Scientist: How does a small helical binder cover a surface that mixes aromatic and aliphatic patches with charged arginines? The target is the UPF0102 protein OPIT5_18165 from Verrucomicrobiota.

Target sequence: MSWWSRFRSVFARTLSPVSGGDAGERAAADHLRRKGCALIVRNWRNPRDRREEIDLVCDDGGVLVFVEVKTRAASALVPGYHTVDRKKKAILRRACRAYLDRLRPEPAHYRFDIVDVVTGAAGEIETVHHYENIPLFEARR

Starting minibinder: QPPTKEERSLIRLFRAYLGKSEEAREALRELYGEKENREFFRRFFEKLPEYRSYEEELKRLVQ

Colleague: Every verdict on binding comes from a computed assessment of a modelled structure, with nothing measured. Each variant changes the binder and is compared with the parent sequence, the best design so far.

Scientist: Binder L18 rests on target L103, while binder Y54 lies against target R104 and hydrogen-bonds to its backbone. Is binding impaired by L18V with Y54A?

Colleague: Yes, it is predicted to be impaired. No reliable pose emerges, so contacts cannot explain the loss.

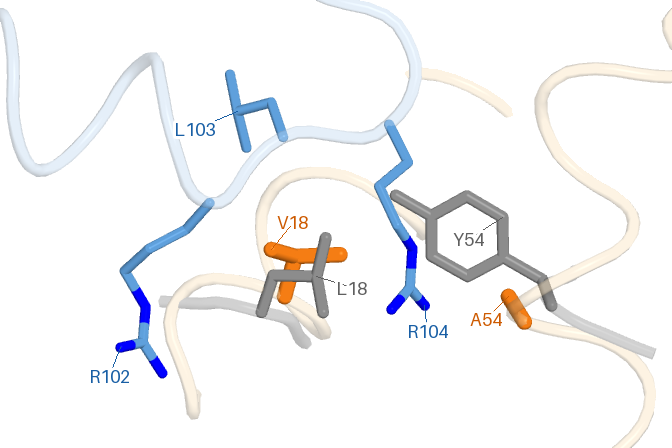
L18V and Y54A, overlaid on the parent's pose near target R102, L103 and R104, with old side chains gray, new ones orange and target residues blue. In every panel, a dashed line is a polar contact in that particular model; the text counts only contacts that most of the models share.

Scientist: Binder S53 hydrogen-bonds to target R104. Is the S53R variant's binding stronger or weaker?

Colleague: Weaker, the prediction says, with no dependable placement. Repulsion between the two arginines is a plausible cause.

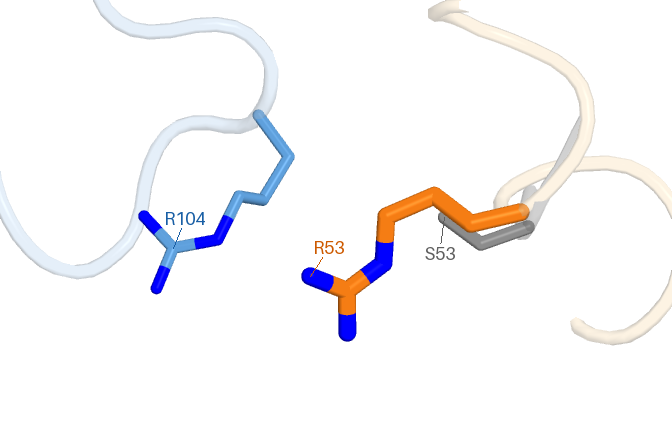
S53R beside target R104.

Scientist: Binder A24 grazes target T14, and binder Y54 meets target R104. Is binding gained or reduced with A24I and Y54W?

Colleague: Predicted binding is reduced. Both changes add bulk, but the pose is too uncertain to show any crowding.

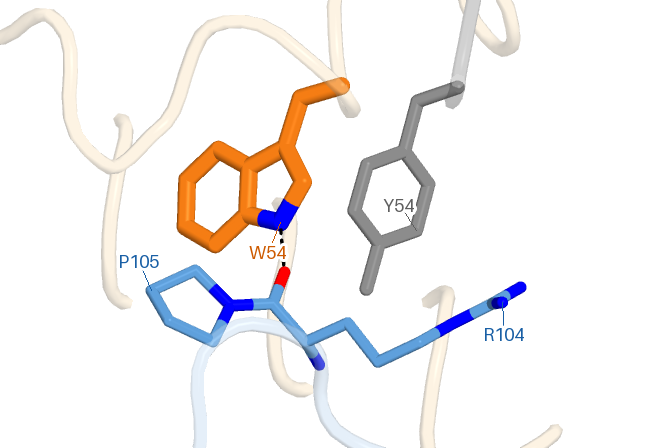
Y54W near target R104 and P105.

Scientist: Back to binder L18, against target L103. Does binding survive L18A intact?

Colleague: Yes, and it is predicted to improve greatly, so this becomes the parent sequence. A18 contacts target R102 and forms a backbone hydrogen bond with it. Binder R12 gains target I40, although binder Y54 loses its hydrogen bond. The smaller side chain may let the first helix settle closer.

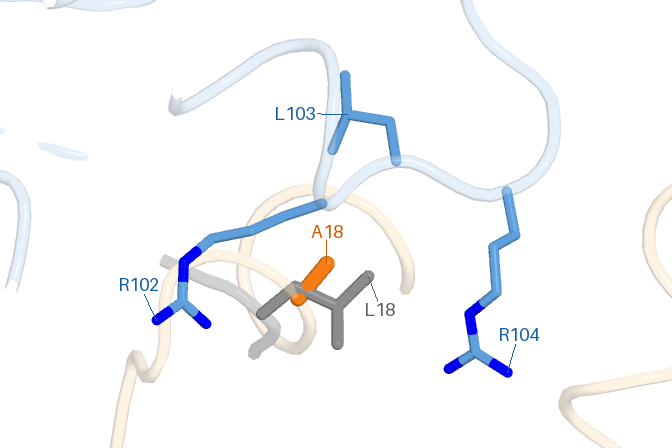
L18A with target R102, L103 and R104.

Scientist: Binder G19 skims target W44 and Y99, and binder Y54 still leans on target R104. Is binding impaired by G19A with Y54L?

Colleague: Yes, severely, in the model. A19 reaches target V41, but L54 nearly leaves target R104, and binder R12 and A16 both lose target I40. An added methyl might displace the helix, though either change could be responsible.

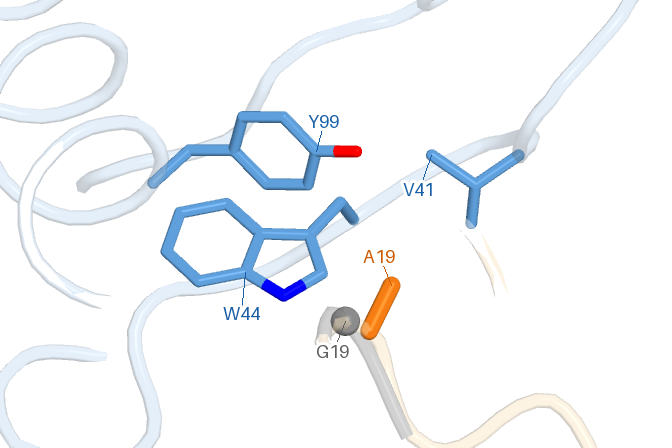
G19A among target V41, W44 and Y99.

Scientist: Binder E23 sits against target T14. Which word fits binding with E23Q, stronger or weaker?

Colleague: Neither; it is computed as about equal, and the parent stays. Q23 only brushes that threonine, suggesting that neither the charge nor the contact matters much.

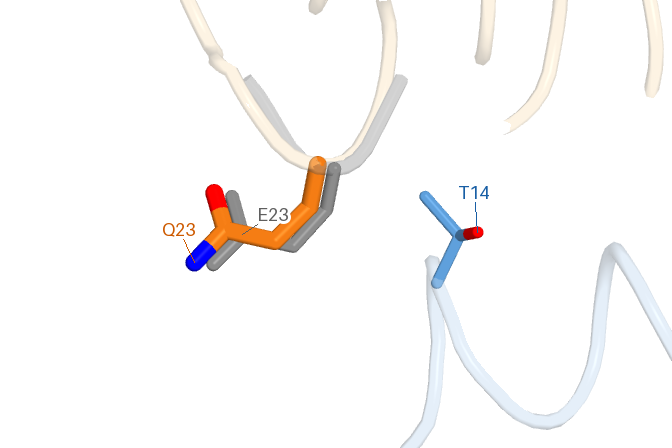
E23Q beside target T14.

Scientist: Binder R15 touches target L103 and P107, with a backbone hydrogen bond to target Y99. Is binding gained or reduced when R15Y accompanies E23Q?

Colleague: Gained, by prediction, and both carry forward. Y15 keeps those contacts and adds target I40 and L64. Binder Y54 regains its hydrogen bond to target R104 as binder S53 loses its own. Since E23Q alone is neutral, the likely cause is the ring filling a hydrophobic patch.

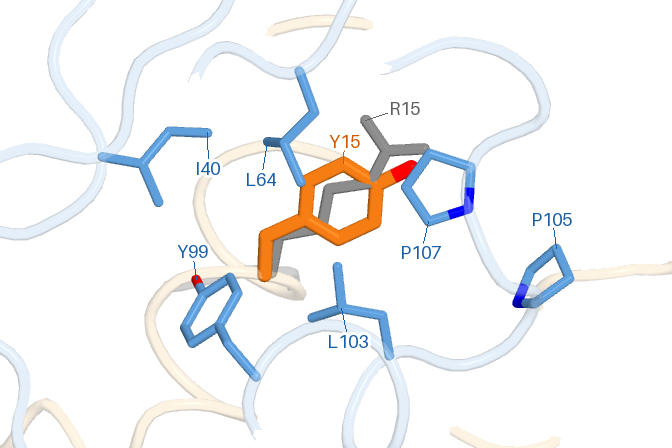
R15Y among target I40, L64, Y99, L103 and P107.

Scientist: Binder Y51 lies on target P105. Does binding survive Y51F intact?

Colleague: No, modelled binding weakens. F51 still meets the proline, while contacts around target F7 and F11 shuffle. That doesn't clearly explain why the hydroxyl helps.

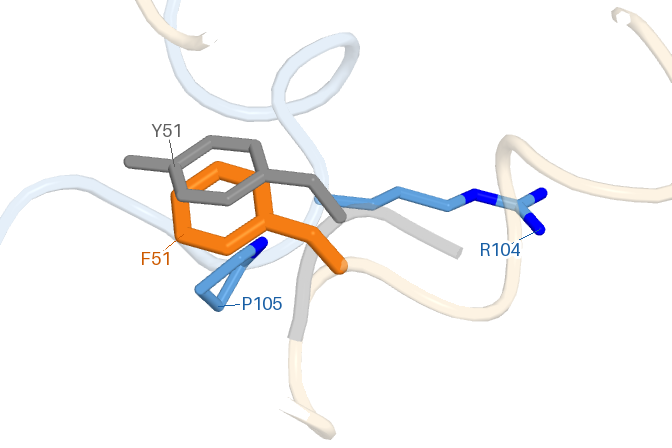
Y51F near target R104 and P105.

Scientist: Binder A16 lightly touches target L15, I40, V41 and Y99, and binder K20 sits near the like-charged target R102. Is binding impaired by A16E with K20R?

Colleague: Yes, heavily impaired in the prediction, with no trustworthy pose. Burying glutamate among hydrophobic residues is probably costly, and arginine retains the repulsion, but the two effects aren't separated.

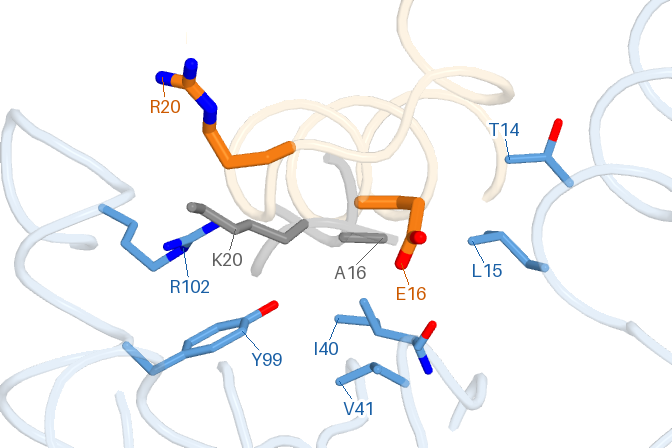
A16E and K20R near target L15, I40, V41, Y99 and R102.

Scientist: Binder F14 has no lasting target contact, and binder Q23 grazes target T14. Is binding stronger or weaker with F14L and Q23E?

Colleague: Neither; expected binding is about equal, so neither is kept. E23 settles against the threonine again and L14 finds no partner, consistent with both positions being peripheral.

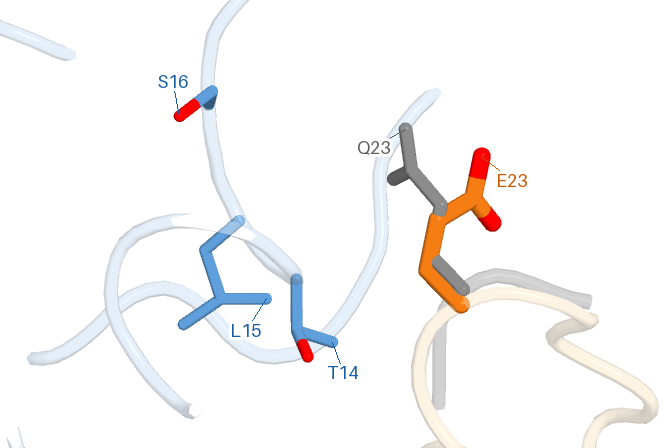
Q23E near target T14, L15 and S16.

Scientist: In the binder's loop, K20 remains near target R102, while S21 has no regular partner. Is binding gained or reduced with K20G and S21Q?

Colleague: The model shows a gain, and both join the parent sequence. G20 hardly touches the arginine, and Q21 rests on target V41. Relieved repulsion, loop flexibility or the new contact could each contribute.

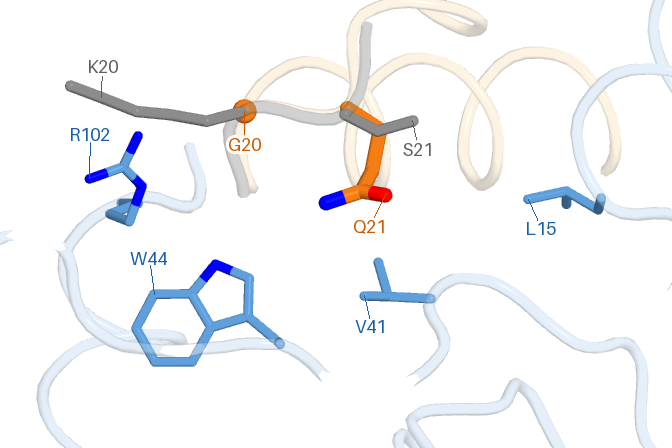
K20G and S21Q with target L15, V41, W44 and R102.

Scientist: Binder A16 still borders the patch around target I40, and binder E30 now forms a salt bridge with target R6. Does binding survive A16I with E30D intact?

Colleague: No, it is predicted to weaken sharply. I16 presses on target L15 and I40, while the shorter D30 loses the bridge. Isoleucine may be too bulky here despite its suitable chemistry, though its effect isn't isolated.

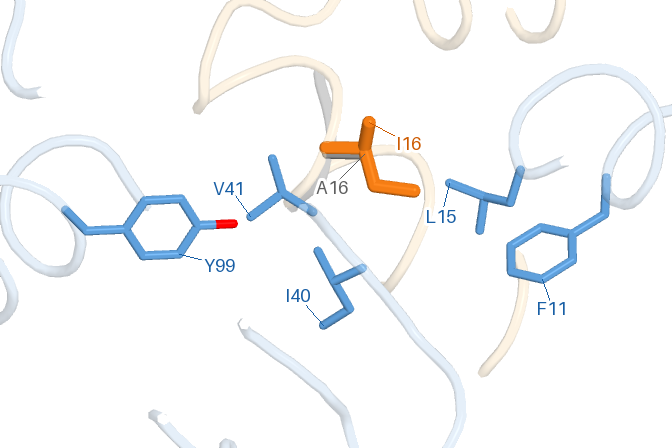
A16I among target F11, L15, I40, V41 and Y99.

Scientist: Is binding impaired by E30Q, which removes the charge paired with target R6?

Colleague: No, predicted binding is preserved, and the parent stays. Q30 just skims target V10 and R13. The bridge seems dispensable, which casts more suspicion on A16I in the previous variant.

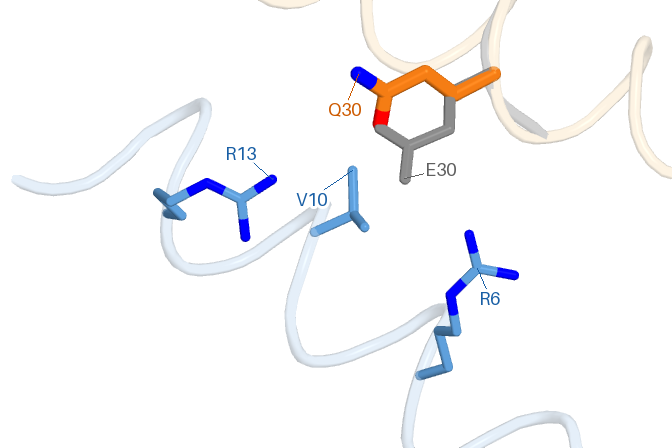
E30Q near target R6, V10 and R13.

Scientist: Binder L10 leans on target F7. Pick the word for binding with L10I: stronger or weaker?

Colleague: Neither; it is modelled as about equal, so leucine remains. I10 touches the same ring, which apparently accepts either aliphatic shape.

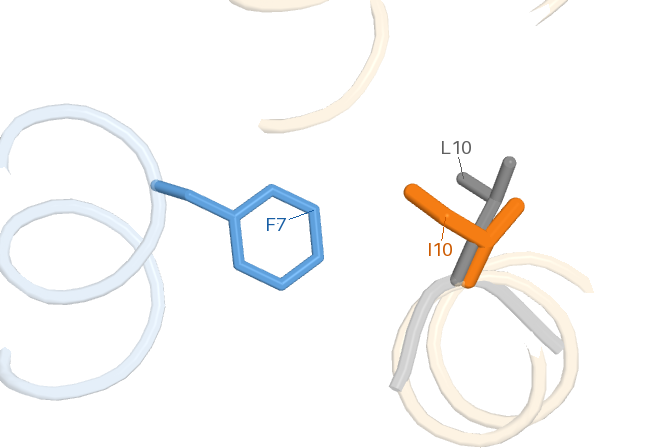
L10I beside target F7.

Scientist: Binder E6 lies against target W4. Is binding gained or reduced with E6D?

Colleague: Neither; computed binding is essentially unchanged, and E6 stays. D6 keeps the tryptophan contact and adds a salt bridge to target R8, perhaps offset by binder L10 losing target F7.

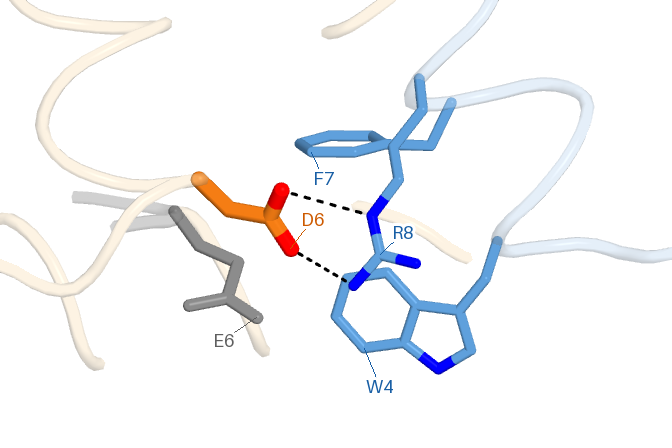
E6D with target W4, F7 and R8.

Scientist: Binder K5 has no persistent contact with the target. Does binding survive K5M intact?

Colleague: Yes, intact by prediction, though without a gain to carry forward. M5 makes no lasting contact either, which probably explains the indifference.

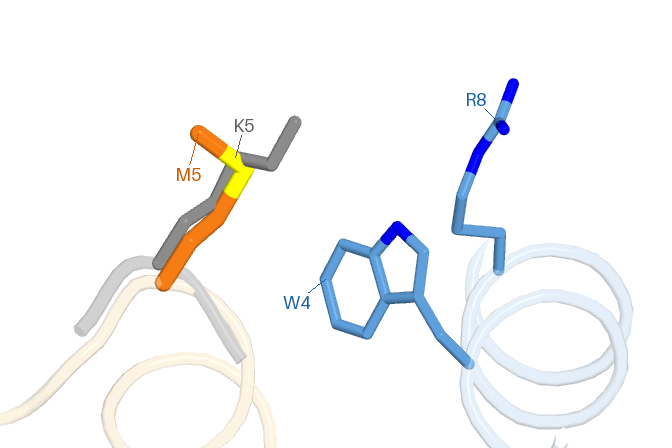
K5M near target W4 and R8.

Scientist: Which design ranks best overall?

Colleague: The one carrying R15Y, L18A, K20G, S21Q and E23Q. It is predicted to bind far better than the start, with a confidently modelled interface.

Final sequence: QPPTKEERSLIRLFYAYAGGQEQAREALRELYGEKENREFFRRFFEKLPEYRSYEEELKRLVQ

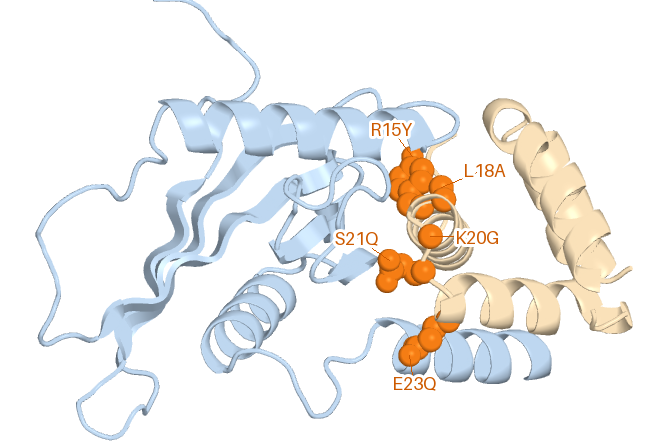
The whole final complex, with the target pale blue, the binder pale orange and side chains that differ from the start as orange spheres.

Scientist: So what does this target want from a binder?

Colleague: The predictions favor a closely fitting first helix. Binder L10 and L13 cover target F7 and F11, binder R12 pairs with target D59, and a tyrosine at binder position 15 spans target I40, L64, L103 and P107. Small residues belong nearby: alanine at binder position 18 and, on evidence from paired changes only, A16 and G19. In the binder's loop, G20 with Q21 is favored beside target R102 and V41. Binder tyrosines 51 and 54 suit target P105 and R104, although Y54 is only ever changed alongside another residue.

Binder positions 5, 6, 10, 14, 23 and 30 each tolerate some variation. The predictions argue against removing the hydroxyl of binder Y51, placing arginine at binder position 53 beside target R104, and probably adding charge or bulk at binder position 16.